Interviewer: A phenylalanine on one strand of our target, a ketosteroid isomerase-like protein from Micrococcales, lies against two loops of the binder, a nanobody.

The target sequence is: MNTINDTLTTWADAERRCDAATTDELLTEDFLGIGPVGFQLPKGAWLQRLTDAQLHYEELSLTDVSTREYSDSALAVARLNTRGSARGNPLPTTRSTFHLVRVNDEWRIAGIQHGFIAGAPGSPVPAP

The starting nanobody is: EVQLVESGGGLVQAGGSLRLSCVASGIDSLSNALAWYRQPPGNERDWVATIVFSYTQYADSVKGRFTVSRDNAKNTLYLQMNSLEPEDTATYYCWDLLRRIWGQGTLVTVSS

A model of the two together, with the target as the first chain:
């Protein structure tokens, strides 16, 4: 049986490697991803961004991970540290929220939302 | 300096077609998140279509008639508009969601 942290760690490694097959297994079928400027991607589109050769990570890690568990659901918040690019545009470091549900005794990600951190690398919001 | 410039607008009869272009300059490639908006005369700016990576979304009023696409080699975003109706009359703007910059707009007038 995996833990919430096992799911998050596997997700981060799969994202860094642009591994759509592993990511597919970690996401619920009704998954929704939300980028830091508010665009929404359902599961199919979220996975396709990993395979279209326009997303490149040199580094990707989760720090400051905080989780709250509510029976068969969970909320995790982390700093997503990135170095890389999407279509030549630098990727931002974000504060990211992960919504997880327990499905057949495994934690799966039902939603991801990224938000800008003021002053962080790649953020359009200046430091206070 | 990054700039977005729209072109391809003009006068067209109802039922006709136009293709709008939005050219990005001052960068090596388009942002992954781009959109088309339109502003009818005397009205607010309305969302038309969005393309994020390869994923497209459309306003209900244009679904099946408009297609958003891009040519990465030319740094160009397109809006193919078919079966145009008089209510499609507006100034059309491209919008870079990541960089938060607007183009200058191109006018489309659809006559009955």
């Amino acid at each position: 049986m995996n833990t919430i942290n096992d799911t998050l760690t596997t997700w981060a490694d799969a994202e860094r490697r642009c591994d759509a097959a592993t990511t597919d297994e970690l996401l619920t079928e009704d998954f929704l991803g939300i980028g830091p400027v508010g665009f929404q991607l359902p599961k199919g589109a979220w996975l396709q961004r990993l395979t279209d050769a326009q997303l490149h990570y040199e580094e990707l890690s989760l720090t400051d991970v905080s989780t709250r568990e509510y029976s068969d659901s969970a909320l995790a918040v982390a700093r997503l540290n990135t170095r890389g690019s999407a279509r030549g545009n630098p990727l931002p470091t974000t504060r990211s929220t992960f919504h997880l549900v327990r499905v057949n005794d495994e934690w799966r990600i039902a939603g991801i939302q990224h938000g800008f951190i003021a002053g962080a690398p790649g953020s359009p919001v200046p430091a206070p | 300096e990054v700039q977005l410039v729209e072109s391809g607008g003009g006068l067209v009869q109802a039922g006709g077609s136009l293709r709008l272009s939005c050219v990005a300059s001052g960068i090596d490639s388009l942002s992954n998140a781009l959109a088309w908006y339109r502003q009818p005369p005397g009205n607010e700016r309305d969302w038309v279509a969005t393309i994020v990576f390869s994923y497209t979304q459309y306003a209900d009023s244009v679904k099946g008639r408009f297609t958003v696409s891009r040519d990465n080699a030319k740094n160009t975003l397109y809006l193919q508009m078919n079966s145009l109706e008089p209510e499609d009359t507006a100034t059309y703007y491209c919008w870079d969601l990541l960089r938060r910059i607007w183009g200058q707009g191109t006018l489309v007038t659809v006559s009955s």

What surrounds that phenylalanine?

Designer: It is Phe39, flanked by the target's Val37, Leu41 and Pro42. The site also includes a helix bearing Ala45 and Arg49, and a polar stretch around Arg87 and Asn89. Both chains are numbered sequentially, without an antibody scheme. All the structures and binding effects here are computed, and none is measured. Each mutant is compared with the template, the best design so far.

Interviewer: Is leucine in place of the binder's Phe53 beneficial, detrimental or neutral?

Designer: Strongly detrimental, by prediction. This CDR2 ring rests against the target's Arg49, and the mutant cannot be placed reliably. An aromatic face may suit arginine's flat, charged end better than leucine does.

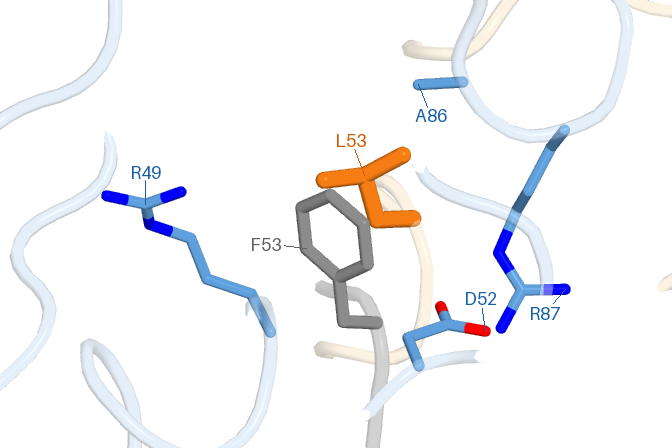
Leucine in place of Phe53 near the target's Arg49 and Ala86, with the old side chain gray, the new one orange and target residues blue. Throughout, dashed lines are the polar contacts of just the one model drawn; the text counts only contacts that most of the models share.

Interviewer: Does binding get worse or better with phenylalanine in place of Tyr55, also in CDR2?

Designer: Worse, the prediction says. The tyrosine lies on the target's Leu41, Pro42 and Ala45, while the mutant's position is uncertain. Only a hydroxyl goes, and it has no modelled hydrogen bond to the target, so the contacts don't explain the loss.

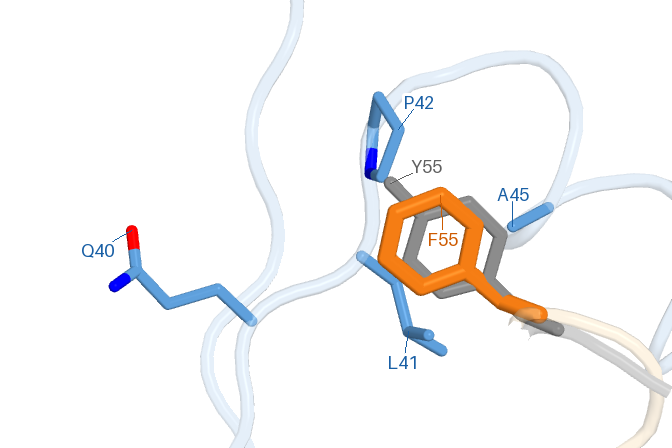
Phenylalanine in place of Tyr55, by the target's Leu41, Pro42 and Ala45.

Interviewer: If CDR1 carried aspartate in place of Ser29, would binding get stronger?

Designer: No, it is expected to stay about the same. The serine hydrogen-bonds to the backbone of the target's Arg87, whereas aspartate just grazes Arg87 and Asn89. The binder's Asn32 also loses its bond to the target's Ala86 backbone, so neither bond seems essential.

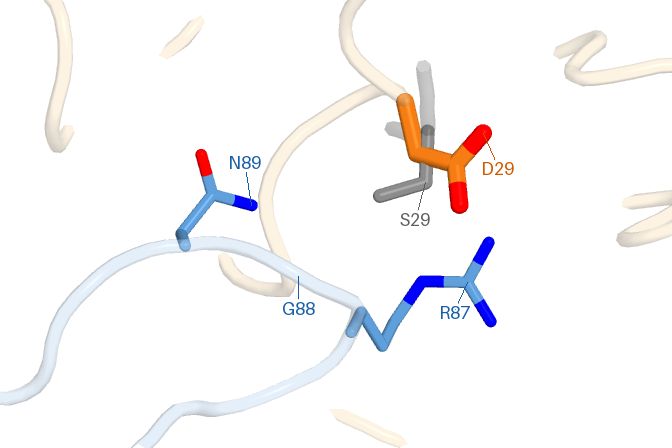
Aspartate in place of Ser29, by the target's Arg87 and Asn89.

Interviewer: What do phenylalanine in place of Asn32 and proline in place of Ala33 do together?

Designer: They leave predicted binding about level. Position 32 trades the target's Ala86 and Arg87 for Asn89. Proline keeps alanine's contact with Phe39 and adds Val37, while the binder's Leu98 reaches the target's Phe116. Gains and losses may cancel, and the template stays.

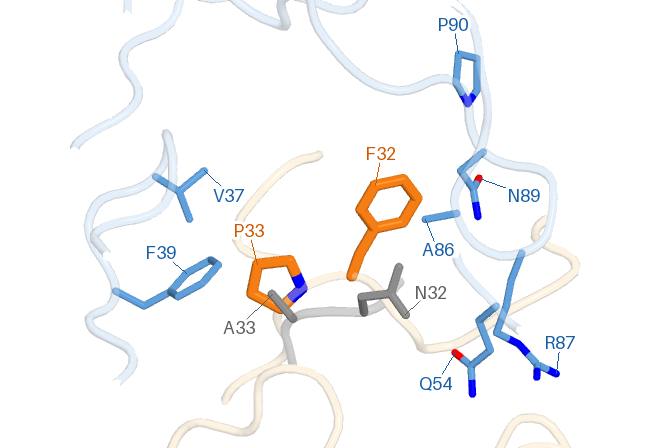
Phenylalanine in place of Asn32 and proline in place of Ala33, by the target's Val37, Phe39 and Asn89.

Interviewer: Does a mutant with glutamate in place of Ser31 and arginine in place of Tyr55 gain binding?

Designer: No, it is predicted to lose a great deal, and no dependable pose emerges. Ser31 only brushes the target's Asn89, so I suspect the charge replacing tyrosine on its nonpolar patch, though either swap could contribute.

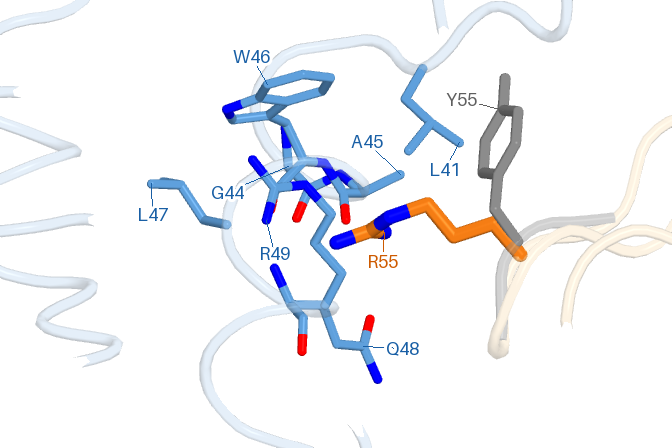
Arginine in place of Tyr55, laid onto the template's pose, by the target's Leu41, Ala45 and Arg49.

Interviewer: How would you label aspartate in place of Phe53 with leucine in place of Arg99?

Designer: Very detrimental in the model, with no clear docking position. The ring against the target's Arg49 goes, as does the hydrogen bond from CDR3's Arg99 to the target's Asn89. Aspartate could in principle pair with Arg49, but nothing here suggests it does.

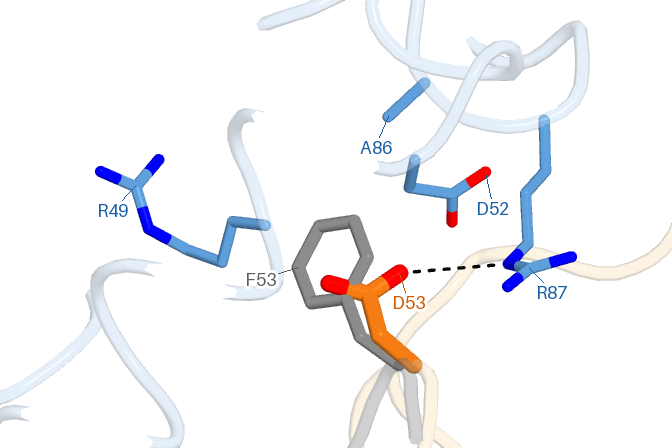
Aspartate in place of Phe53, by the target's Arg49 and Asp52.

Interviewer: Worse or better with alanine in place of Val52, in CDR2?

Designer: Most likely neither, as computed. Valine touches the target's Phe39 and Leu41, and alanine keeps only Phe39. The binder's Phe53 now reaches Phe39 too, perhaps compensating, and its Asn32 moves its hydrogen bond from the target's Ala86 to Arg87.

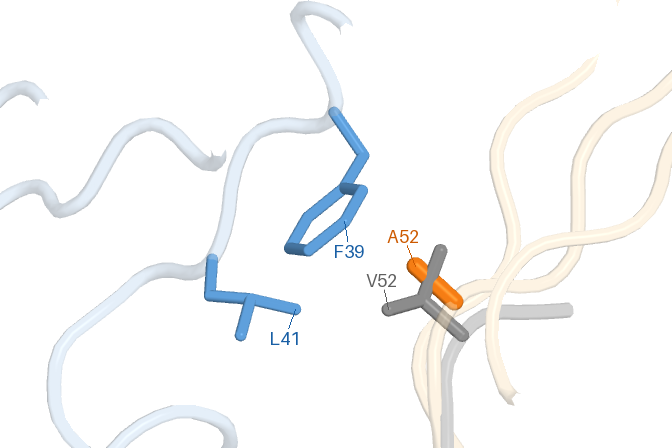
Alanine in place of Val52, by the target's Phe39 and Leu41.

Interviewer: Would arginine in place of Leu30, in CDR1, strengthen binding?

Designer: No, it is predicted to weaken it sharply, leaving no trustworthy pose. The leucine hardly meets the target's Arg87 and Asn89, so lost contact explains little. The new charge may repel Arg87, or leucine may support the loop's shape.

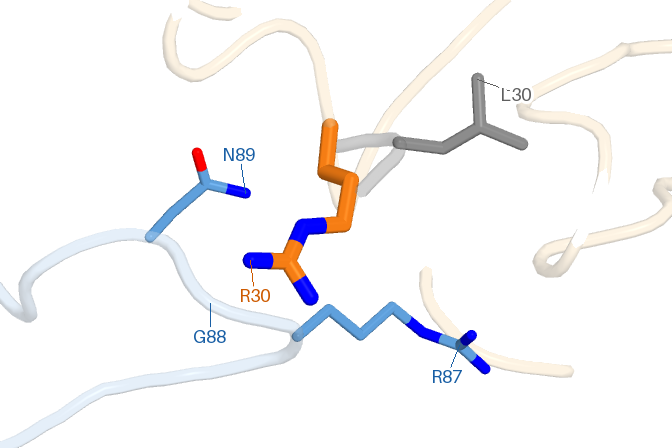
Arginine in place of Leu30, by the target's Arg87 and Asn89.

Interviewer: Explain what aspartate in place of Leu97 and lysine in place of Arg100 do in CDR3.

Designer: They badly impair predicted binding, and the pose becomes unreliable. Leu97 sits on the target's Val37, while Arg100 only skims Phe116 and Pro124. A short, charged aspartate seems a poor partner for valine, but it isn't tested alone.

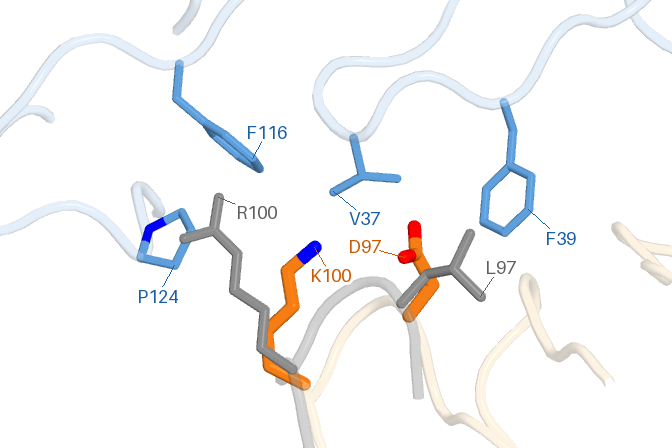
Aspartate in place of Leu97 and lysine in place of Arg100, by the target's Val37, Phe116 and Pro124.

Interviewer: Is threonine in place of Ser31 with tryptophan in place of Val52 a gain?

Designer: No, it is a large predicted loss, without a credible pose. The threonine is a modest change at the interface's edge. More plausibly, tryptophan is too bulky for valine's spot against the target's Phe39 and Leu41.

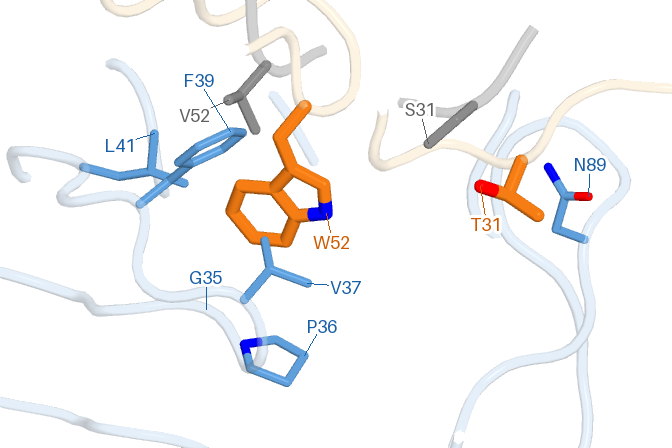
Tryptophan in place of Val52 and threonine in place of Ser31, by the target's Phe39, Leu41 and Asn89.

Interviewer: Which label fits alanine in place of Tyr55?

Designer: Detrimental, and heavily so in the prediction, which cannot settle on a pose. A methyl group presumably cannot cover the target's Leu41, Pro42 and Ala45 as the ring does.

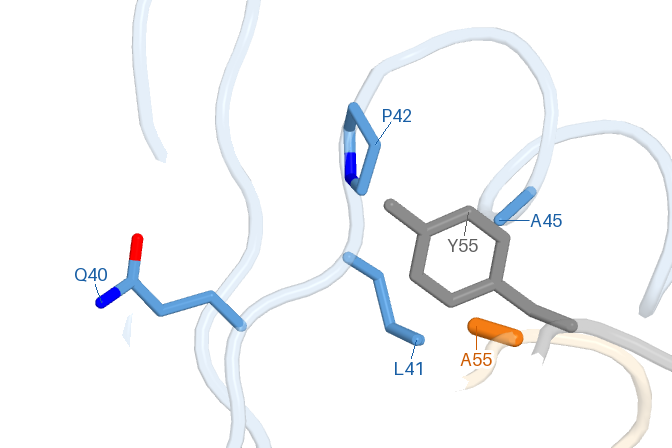
Alanine in place of Tyr55, by the target's Leu41, Pro42 and Ala45.

Interviewer: Is binding worse or better with histidine in place of Leu30 and glutamine in place of Asn32?

Designer: Much worse, by prediction, with no reliable placement. Glutamine may not reproduce asparagine's fit against the target's Ala86 and Arg87. But replacing Leu30 alone is also costly, which hints that the leucine itself matters.

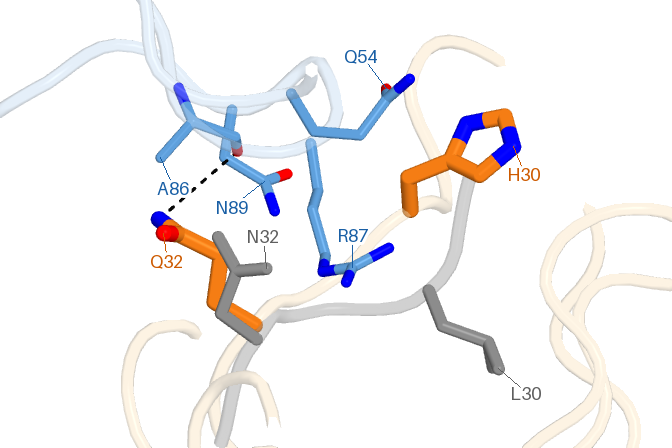
Glutamine in place of Asn32 and histidine in place of Leu30, by the target's Ala86, Arg87 and Asn89.

Interviewer: With methionine in place of Arg100, would binding get stronger?

Designer: Yes, it is predicted to. Where arginine only skims the target's Phe116 and Pro124, methionine settles against Pro124. A flexible, uncharged side chain probably suits that nonpolar ring better. This mutant becomes the template.

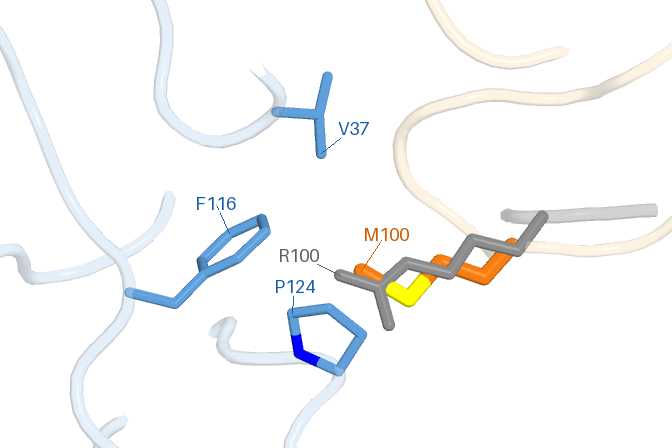
Methionine in place of Arg100, by the target's Phe116 and Pro124.

Interviewer: What is the effect of lysine in place of Leu97 with methionine in place of Leu98?

Designer: They enhance predicted binding. Both leucines touch the target's Val37. Lysine keeps that contact, probably through its hydrocarbon stem, and methionine extends to Pro36, Pro92 and Phe116 as well. That wider reach may explain the gain, though the swaps aren't separated. Both join Met100 in the template.

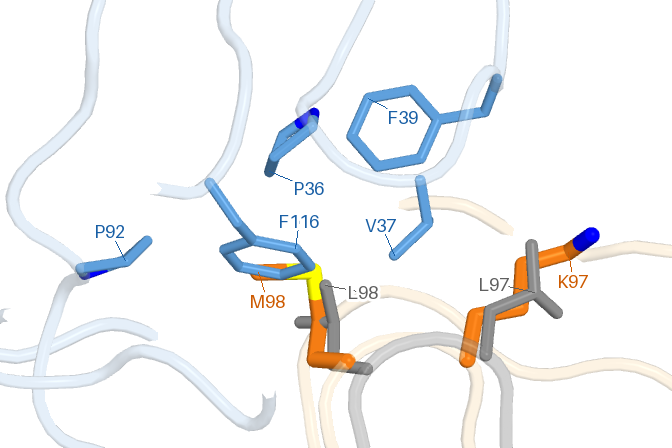
Methionine in place of Leu98 and lysine in place of Leu97, by the target's Pro36, Val37, Pro92 and Phe116.

Interviewer: Should tyrosine in place of Asn32 count as a gain?

Designer: Yes, it gains binding in the model. In this template, asparagine touches the target's Ala86 and Arg87 without a hydrogen bond. Tyrosine keeps Ala86 and reaches Phe39, where ring against ring may help. The earlier phenylalanine here came with a proline and a different CDR3, so it is no clean comparison. Tyr32 enters the template.

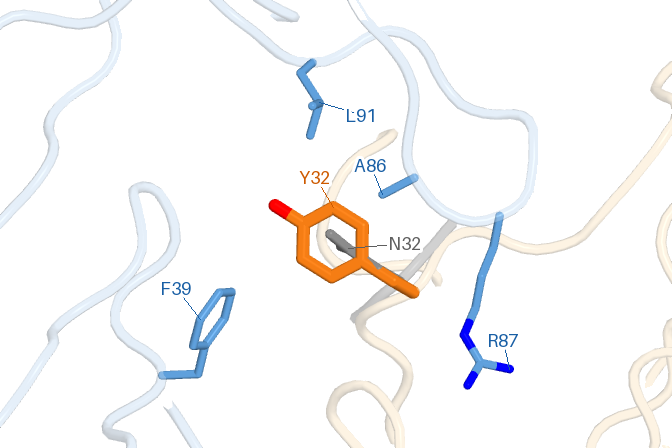
Tyrosine in place of Asn32, by the target's Phe39, Ala86 and Arg87.

Interviewer: Beneficial, detrimental or neutral for isoleucine in place of Val52?

Designer: Neutral, as predicted. Both touch the target's Phe39 and Leu41, so the extra carbon apparently fits without adding much. The template keeps valine.

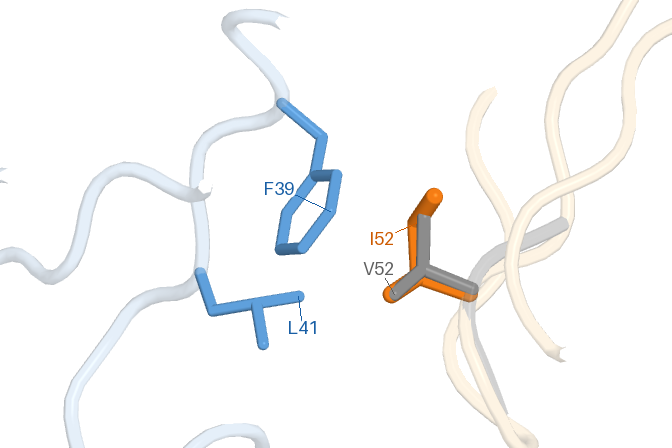
Isoleucine in place of Val52, by the target's Phe39 and Leu41.

Interviewer: Worse or better with asparagine in place of Lys97 and tryptophan in place of Arg99?

Designer: Far worse, in the prediction. Yet position 97 still meets the target's Val37, and tryptophan only brushes Asn89, as Arg99 does in this template. The contacts don't account for the drop.

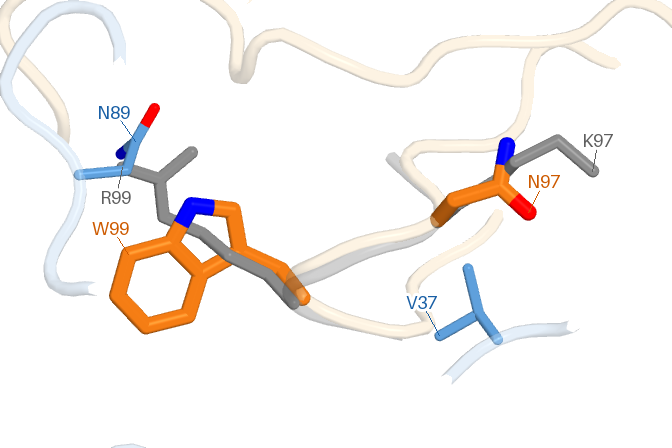
Asparagine in place of Lys97 and tryptophan in place of Arg99, by the target's Val37 and Asn89.

Interviewer: Would glycine in place of Ser29 and lysine in place of Tyr55 tighten binding?

Designer: No, it is expected to weaken greatly, with no convincing pose. Serine's bond to the target's Arg87 backbone seemed dispensable earlier, so I suspect the loss of the ring over Leu41, Pro42 and Ala45. Glycine could also loosen CDR1.

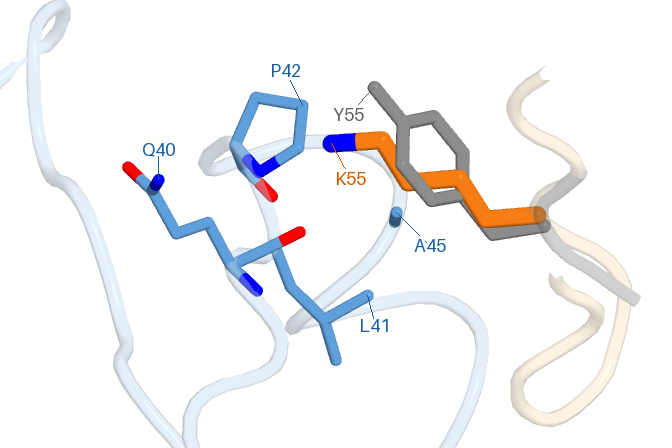
Lysine in place of Tyr55, laid onto the template's pose, by the target's Leu41, Pro42 and Ala45.

Interviewer: What does isoleucine in place of Tyr55 do?

Designer: It severely impairs predicted binding. Isoleucine still touches the target's Leu41 and Ala45 but misses Pro42. Being hydrophobic is apparently not enough here.

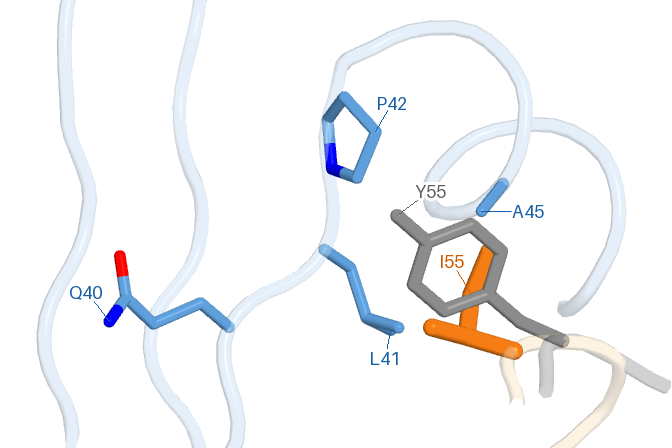
Isoleucine in place of Tyr55, by the target's Leu41, Pro42 and Ala45.

Interviewer: Which design comes out best overall?

Designer: The template carrying Tyr32, Lys97, Met98 and Met100. Its predicted binding is far better than the starting design's, though the modelled interface is only moderately certain.

Its sequence is: EVQLVESGGGLVQAGGSLRLSCVASGIDSLSYALAWYRQPPGNERDWVATIVFSYTQYADSVKGRFTVSRDNAKNTLYLQMNSLEPEDTATYYCWDKMRMIWGQGTLVTVSS

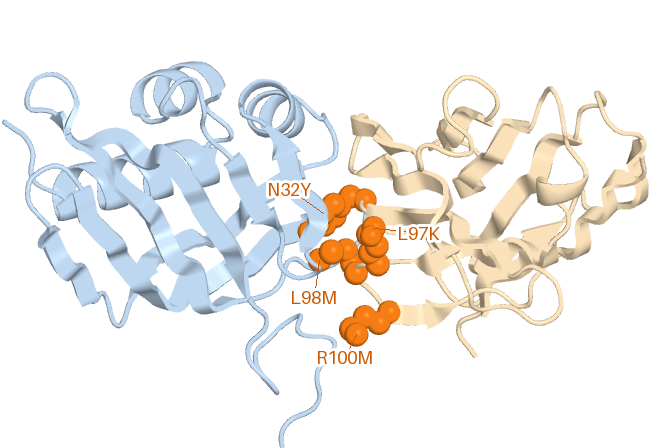
The whole final complex, with the target pale blue, the binder pale orange and the side chains that differ from the start as orange spheres.

Interviewer: So what does this target want from a binder?

Designer: The predictions favor broad cover of its nonpolar surface. In CDR2, that means tyrosine at 55 over the target's Leu41, Pro42 and Ala45, phenylalanine at 53 against Arg49, and a small or medium aliphatic residue at 52. In CDR1, they favor tyrosine at 32 against the target's Phe39. In CDR3, they favor methionine at 100 on the target's Pro124, and lysine at 97 together with methionine at 98, the pair covering Val37, Pro92 and Phe116.

The binder's Ser29 and framework Asn72 hydrogen-bond to the target's Arg87, though the serine's bond looks optional. Framework Arg70 also lies against Arg87, a pairing of like charges that remains untested.

The predictions argue against replacing the binder's Tyr55, even with phenylalanine, or its Phe53 or Leu30. Tryptophan at 52 and short polar residues at 97 also look risky, although that evidence comes only from paired swaps.